User: A glutamine in a loop near the end of a bacterial ester cyclase sits between the CDR1 and CDR3 loops of a designed nanobody. What else makes up this site?

The ester cyclase target: MTRGELNEIINNFFEAMNQYDVEKMGEFCTEDIVADEVAEPEPFSGVDAFKQAYSDLFQGYPNCTVKVEECSVDGSAVICQVRWRATNSGPFRGAEPTGKDVDLRIAYFFKLKDGKISRITEYYDVATLLVQQGQLEL

The starting nanobody: QVQLVESGGGLVQAGGSLRLSCAASGSTSSINTMGWYRQAPGKERELVAAIVKGWSITYYADSVKGRFTISRDNAKNTVYLQMNSLKPEDTAVYYCAAKKSSEDSKYWGQGTQVTVSS

The two are predicted to dock like this:
């Protein structure tokens, strides 16, 4: 795949995310996609679990937006720096809403296989998230 | 409201281990974050570790990473701090803290003394 084709796939994936369209997001992924949010103890796999994770996120943060600030392509890998903004106005995986804003810088690492995303690795600053949510003081 | 009771402190030799427990009671269902702070004599209270509901993430101070593990038992409303490879610098009163999602203030336990001898 060309650099242009890889960039288009990833831009369309983030556009689907901004539309809260988990079915469309899943269409860009392999059935066995691995999702590795490094702040969490274990990665998980499977496109159905991936879609459910984003459904849960959109329930807790129903007005969230992702802005792609920069993307780079290296072979079949795409690396993006994004800005994620939201308000925790809904319940999130058993936690009551905080009512507080989130403004995070996130690094996404995408691996693609046969024109589909086969692995996503996410990095963000846990301390920043928890302080913004009023759950930690540093 | 929320009451927190710590246990498991004591005297241990350097290199040893202790496990602290903090049992929460009262209106616990809205607790989002539970954590451990410590205060050594003449020093300010510092955050050691925290565990968060929802995001399923943990936080550790750099000084304890790889040695301490925080965990939560939701059925018992209890949080644990497993402290391994203890050093004399870990000597402090350890305080359990809890925070509800939407409240600004924290709930505190009374603390438990941990003393690490060489």
């Amino acid at each position: 795949m060309t650099r242009g084709e890889l960039n288009e796939i990833i831009n369309n994936f983030f556009e689907a995310m901004n539309q809260y369209d988990v079915e469309k997001m899943g269409e860009f992924c392999t059935e066995d996609i691995v999702a590795d949010e490094v702040a969490e103890p274990e990665p998980f796999s499977g496109v159905d679990a991936f879609k459910q994770a984003y459904s849960d996120l959109f329930q807790g943060y129903p007005n969230c937006t992702v802005k792609v600030e920069e993307c780079s392509v290296d072979g079949s890998a795409v690396i993006c720096q994004v800005r994620w903004r939201a308000t925790n106005s809904g319940p999130f995986r058993g936690a009551e809403p905080t009512g507080k804003d989130v403004d995070l810088r996130i690094a996404y690492f995408f691996k693609l296989k046969d024109g589909k995303i086969s692995r996503i690795t996410e990095y963000y600053d846990v301390a920043t998230l928890l302080v913004q949510q009023g759950q930690l003081e540093l | 409201q929320v009451q927190l009771v710590e246990s498991g402190g004591g005297l241990v030799q350097a290199g040893g281990s202790l496990r602290l427990s903090c049992a929460a009671s009262g209106s616990t269902s809205s607790i989002n974050t539970m954590g451990w702070y410590r205060q050594a004599p003449g020093k300010e209270r510092e955050l050691v570790a925290a565990i968060v509901k929802g995001w399923s993430i943990t936080y550790y101070a750099d000084s304890v990473k790889g040695r301490f593990t925080i965990s939560r038992d939701n059925a018992k409303n209890t949080v644990y701090l497993q402290m391994n490879s203890l050093k004399p610098e870990d000597t402090a009163v350890y305080y359990c803290a809890a925070k509800k999602s939407s409240e600004d203030s924290k709930y505190w336990g009374q603390g438990t003394q941990v003393t690490v001898s060489s």

Advisor: That is Gln135, with each chain numbered sequentially rather than by antibody convention. The target also offers a helix bearing Val126 and Leu130, a tail with Leu136 and Leu138, and a loop from Phe92 to Thr98. All structures and shifts in binding described here are computed, not measured.

User: Binder Ser30, in CDR1, only grazes target Glu96. Is S30I a neutral change for binding?

Advisor: No, it's predicted to be detrimental. Ile30 hardly reaches Glu96 either, though binder Asn32 gains a hydrogen bond to target Gln135. A greasy side chain with little to bury against may be the cost.

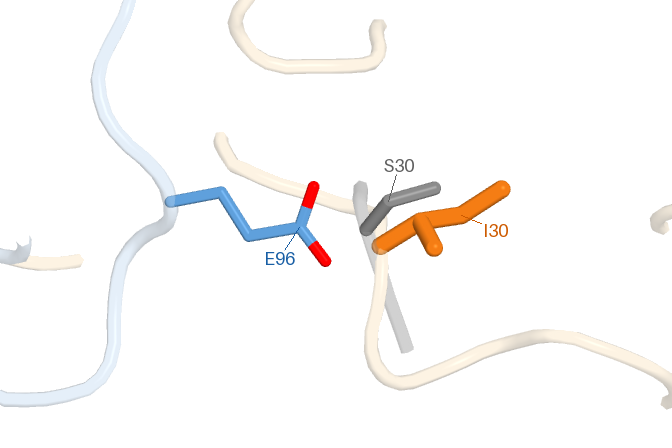
S30I beside target Glu96, with the old side chain gray, the new one orange and target residues blue. Here and below, any dashes link polar atoms that lie close in one sampled model; the text goes by what most predictions agree on, which may be fewer bonds.

User: In the binder's CDR2, Val52 rests on target Leu130 and Ile57 on Val126. Evaluate V52F with I57W: better, worse or equivalent?

Advisor: A far better binder, by prediction, and now the current lead. Phe52 reaches target Leu130, Gln135 and Leu136, while Trp57 covers Val126, Ala127, Leu130 and Leu136. The larger rings probably fill the hydrophobic surface between helix and tail, though their shares can't be separated.

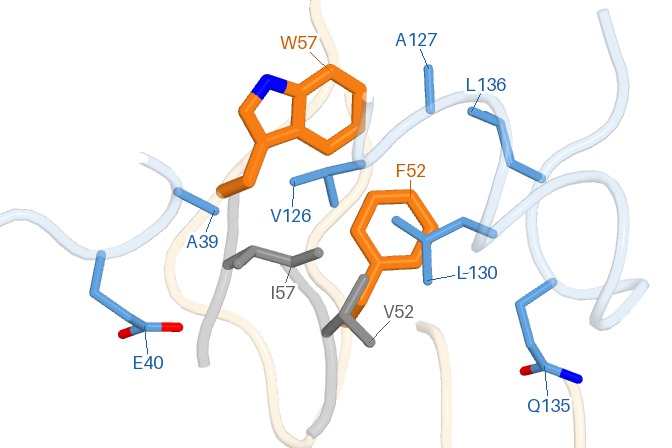
V52F and I57W with target Val126, Ala127, Leu130, Gln135 and Leu136.

User: Binder Lys100, in CDR3, brushes target Gln135. Does adding K100R make a stronger binder?

Advisor: No, it's expected to bind about as well, so lysine stays. Arg100 hydrogen-bonds to Gln135 through its backbone, which needs no particular side chain.

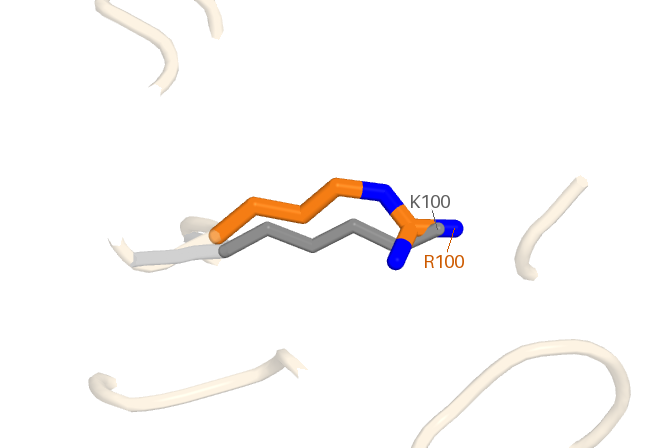
K100R, with no target residue near enough to draw.

User: Binder Phe52 and Trp57 both lie against target Leu130 and Leu136. After F52I with W57V, how well does it bind?

Advisor: Much less well, the prediction says. Ile52 keeps target Leu130 and Gln135, and Val57 meets Ala39 and Val126. Neither reaches Leu136, suggesting they are too small to span the patch.

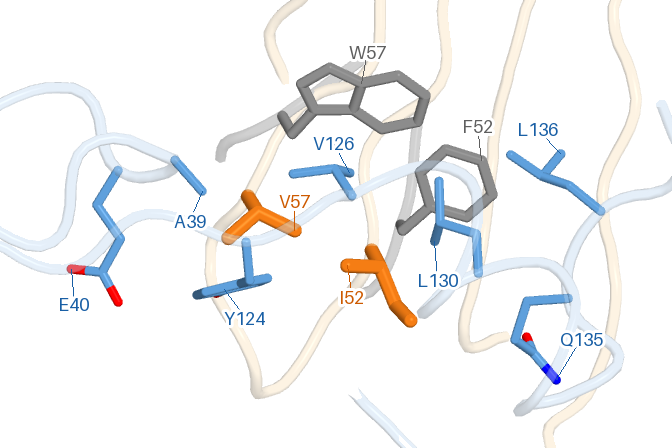
F52I and W57V with target Ala39, Val126, Leu130, Gln135 and Leu136.

User: Binder Thr33, in CDR1, hydrogen-bonds to target Gln135, which Phe52 also touches. Would T33E with F52I hurt the binder's grip?

Advisor: Yes, predicted binding weakens sharply. No reliable bound structure emerges, so contacts can't explain the loss or assign it to either change.

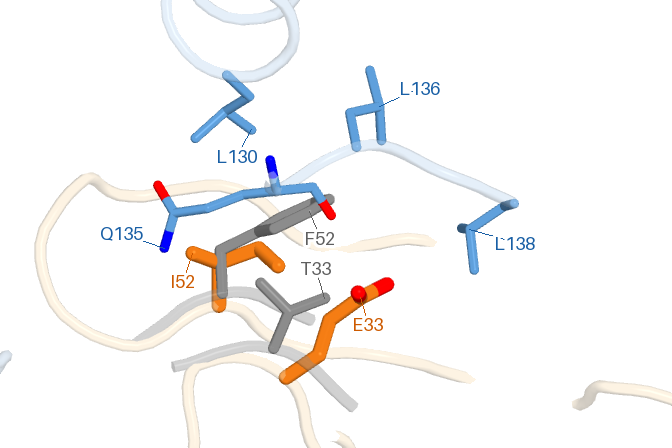
T33E and F52I with target Leu130, Gln135, Leu136 and Leu138.

User: Binder Ser56, in CDR2, hydrogen-bonds to target Glu40 and leans on Pro41. Is S56D neutral?

Advisor: No, it's computed to be detrimental. Asp56 still touches Pro41, but the hydrogen bond gives way to neighboring negative charges, which likely repel.

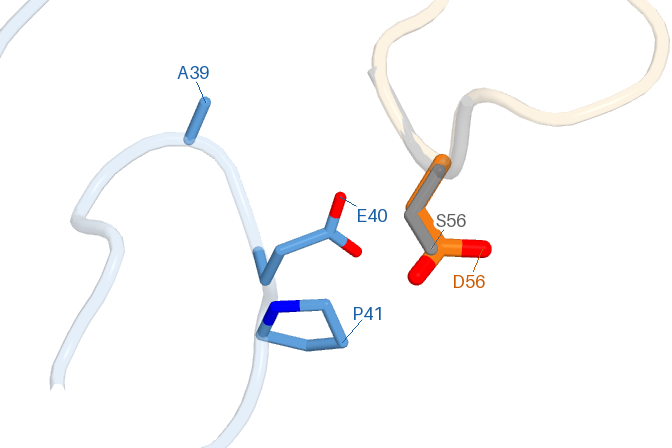
S56D with target Ala39, Glu40 and Pro41.

User: Binder Trp57 spans the target's helix and Leu136. Ser101, in CDR3, touches target Glu96 and Thr98 and hydrogen-bonds to Gln135 and the Pro97 backbone. Is W57I with S101A better, worse or equivalent?

Advisor: Far worse, as modelled. Ile57 gains target Ala39 but loses Ala127 and Leu136, and Ala101 has no hydroxyl for the Pro97 bond. Either loss could contribute.

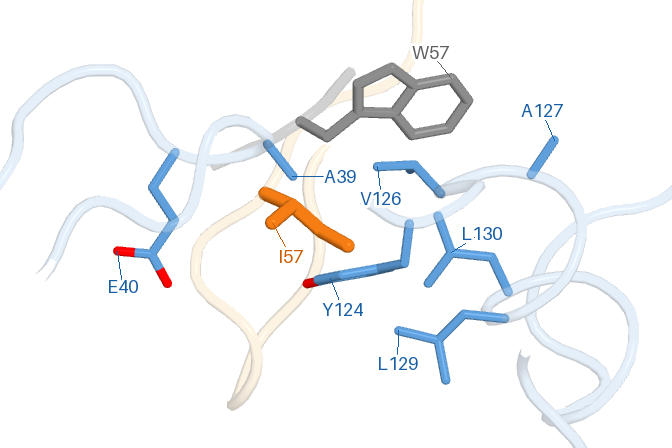
W57I with target Ala39, Val126, Ala127 and Leu130.

User: Binder Phe52 sits among target Leu130, Gln135 and Leu136. Is the F52Y mutant a stronger binder?

Advisor: No, it's predicted to be weaker. Tyr52 keeps the same partners, but nearby binder Trp55 leaves target Leu130 and binder Tyr59 leaves Leu136. Accommodating the hydroxyl may disturb this hydrophobic cluster.

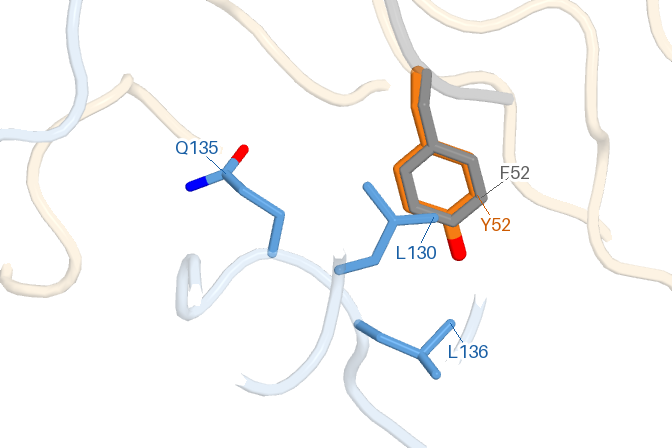
F52Y with target Leu130, Gln135 and Leu136.

User: Binder Lys100 skims target Gln135, while Ser101 bonds to it and to the Pro97 backbone. How is binding after K100T with S101L?

Advisor: It's expected to be much poorer. Thr100 makes no lasting contact, and Leu101 stays against target Glu96 and Thr98 without either hydrogen bond. Leucine may be too bulky here, but the changes aren't separated.

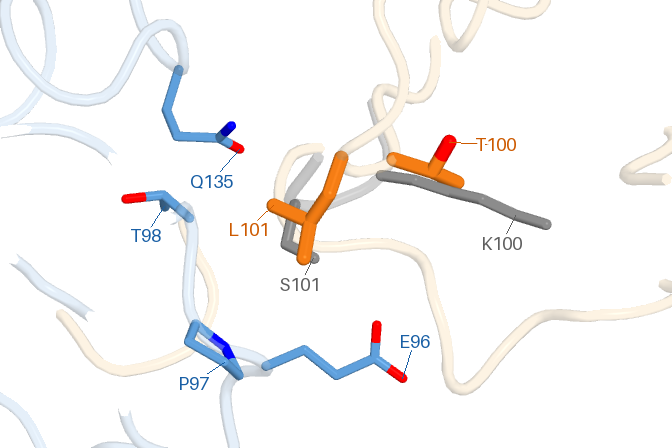
K100T and S101L with target Glu96, Pro97, Thr98 and Gln135.

User: Binder Tyr59, in CDR2, lies across target Leu136 and Leu138. Would Y59K hurt the grip?

Advisor: Yes, the modelled grip weakens greatly. Lys59 leaves Leu138 and scarcely meets Leu136. A flexible, charged chain probably covers these leucines poorly compared with a broad ring.

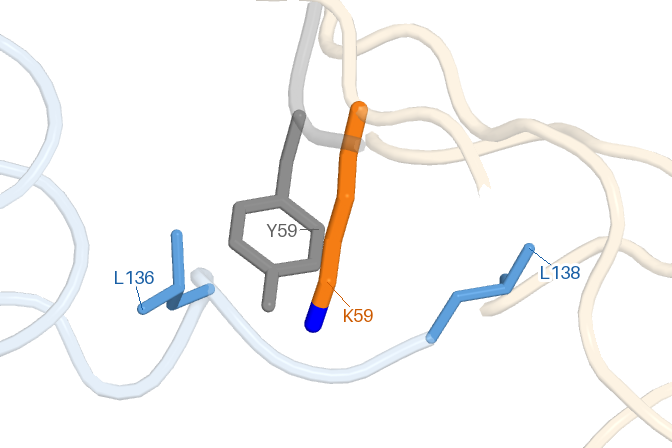
Y59K with target Leu136 and Leu138.

User: The backbone of binder Gly54, in CDR2, hydrogen-bonds to target Arg93, and Tyr59 covers those tail leucines. Is G54D with Y59M neutral?

Advisor: No, it's predicted to be very detrimental. Asp54 keeps the bond and adds target Ala95, while Met59 holds only Leu136. Losing the ring again is a plausible cause, though aspartate may contribute.

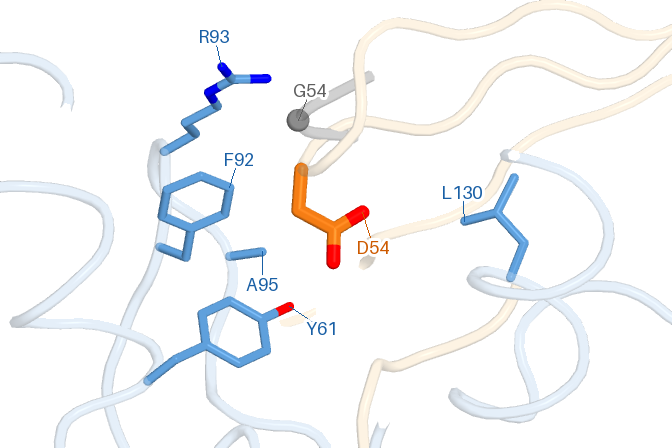
G54D with target Phe92, Arg93 and Ala95.

User: Binder Lys99, in CDR3, runs along target Gly134 and Gln135. Evaluate K99R: better, worse or equivalent?

Advisor: Equivalent in the prediction, so the current lead stands. Arg99 bonds to the Gly134 backbone and forms a salt bridge with target Glu137, but binder Ser101 loses its bond to Gln135. These may cancel.

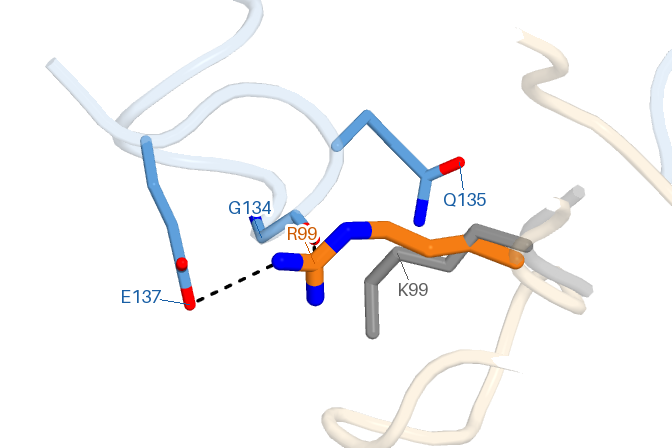
K99R with target Gly134, Gln135 and Glu137.

User: Binder Gly54 offers just its backbone bond to target Arg93. Is the G54T mutant stronger?

Advisor: Yes, it's predicted to be stronger and becomes the current lead. Thr54 keeps the bond and settles against target Phe92, probably filling space that glycine leaves empty. Binder Lys53 and Trp55 gain hydrogen bonds to the target's Gly94 backbone and Tyr124, respectively, though others are lost.

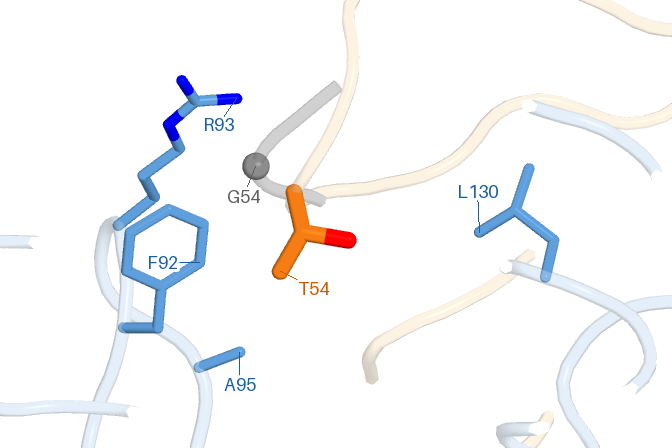
G54T with target Phe92, Arg93 and Ala95.

User: Binder Thr33 touches and hydrogen-bonds to target Gln135. After T33L, how well does it bind?

Advisor: Far less well, by prediction, with no dependable structure to inspect. Leucine is larger and has no hydroxyl, so a small polar partner for Gln135 may matter.

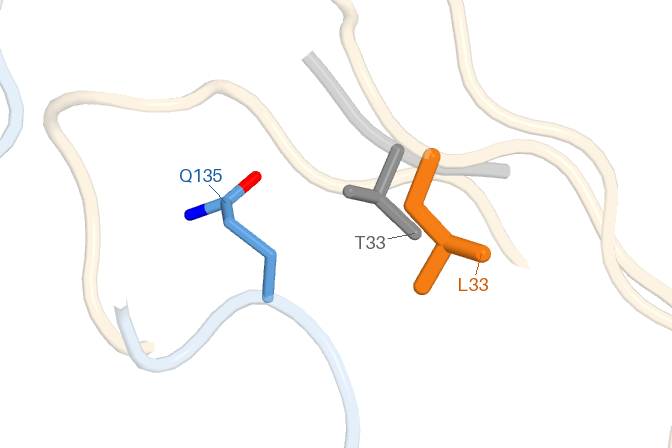
T33L with target Gln135.

User: Binder Ser30 grazes target Glu96, while Lys99 touches Gln135 and bonds to the Gly134 backbone. Would S30D with K99Y hurt the grip?

Advisor: Yes, computed binding drops steeply. Asp30 sits against the similarly charged Glu96, and Tyr99 stays in contact but loses its bond. Binder Lys100 and Ser101 also lose their backbone bonds to Gln135. Either change could be responsible.

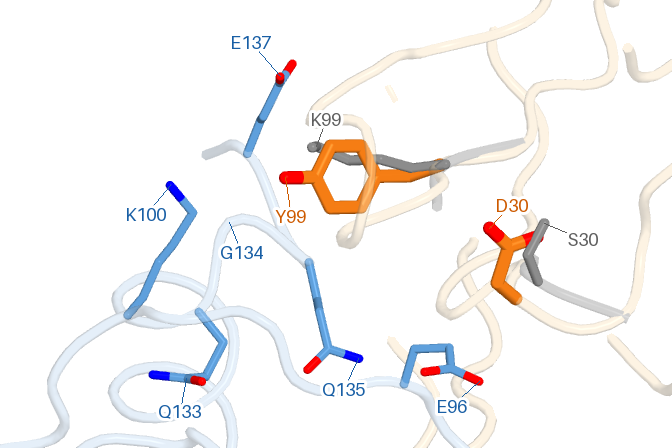
S30D and K99Y with target Glu96, Gly134, Gln135 and Glu137.

User: Binder Phe52 still meets target Leu130, Gln135 and Leu136. Is F52P neutral?

Advisor: No, it's expected to be highly detrimental. Pro52 retains only Leu130. It likely lacks the reach, and may also distort the backbone.

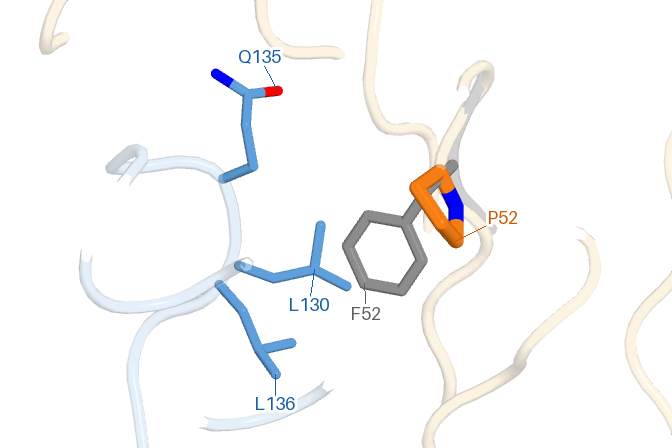
F52P with target Leu130, Gln135 and Leu136.

User: Binder Phe52 has those same partners, and Thr54 touches target Phe92 and bonds to Arg93. Is F52I with T54N better, worse or equivalent?

Advisor: Far worse, as predicted. Ile52 keeps only target Leu130, and Asn54 engages Arg93 but leaves Phe92. Binder Lys53 also releases target Gly94 and Ala95. Poorer packing at both positions may add up.

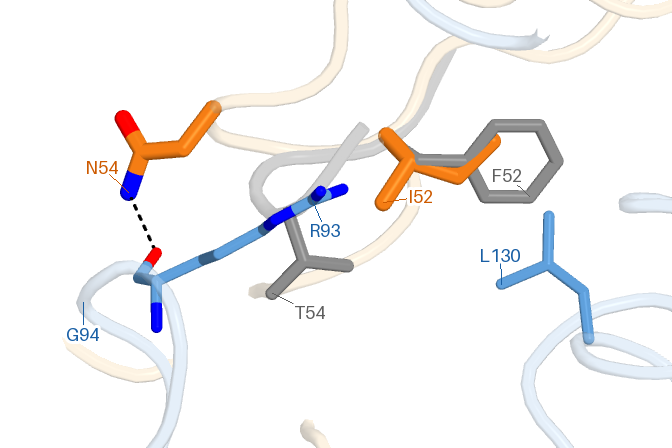
F52I and T54N with target Arg93, Gly94 and Leu130, the old binder overlaid on the new pose.

User: Which design comes out best, and what does this target want?

Advisor: The best carries V52F, G54T and I57W, and is predicted to bind far better than the start.

Its sequence: QVQLVESGGGLVQAGGSLRLSCAASGSTSSINTMGWYRQAPGKERELVAAIFKTWSWTYYADSVKGRFTISRDNAKNTVYLQMNSLKPEDTAVYYCAAKKSSEDSKYWGQGTQVTVSS

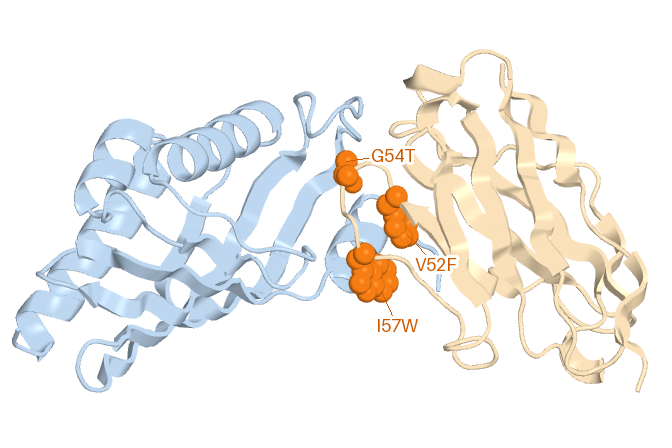
The final complex, target pale blue and binder pale orange, with side chains that differ from the start as orange spheres.

The predictions favor aromatic rings at binder positions 52, 57 and 59, covering the target's hydrophobic helix and tail. Single changes support Phe52 and Tyr59, whereas Trp57 is only ever changed alongside another residue. Thr54 adds a compact contact with target Phe92.

Around that core, they favor small hydroxyl-bearing binder residues: Thr33 for target Gln135, Ser56 for Glu40 and, less certainly, Ser101 beside Glu96. Lysine and arginine serve about equally at binder positions 99 and 100. They disfavor shrinking the rings, adding a hydroxyl at 52, putting lysine at 59 or an acid at 56, and placing bulky hydrophobic side chains at 30 or 33.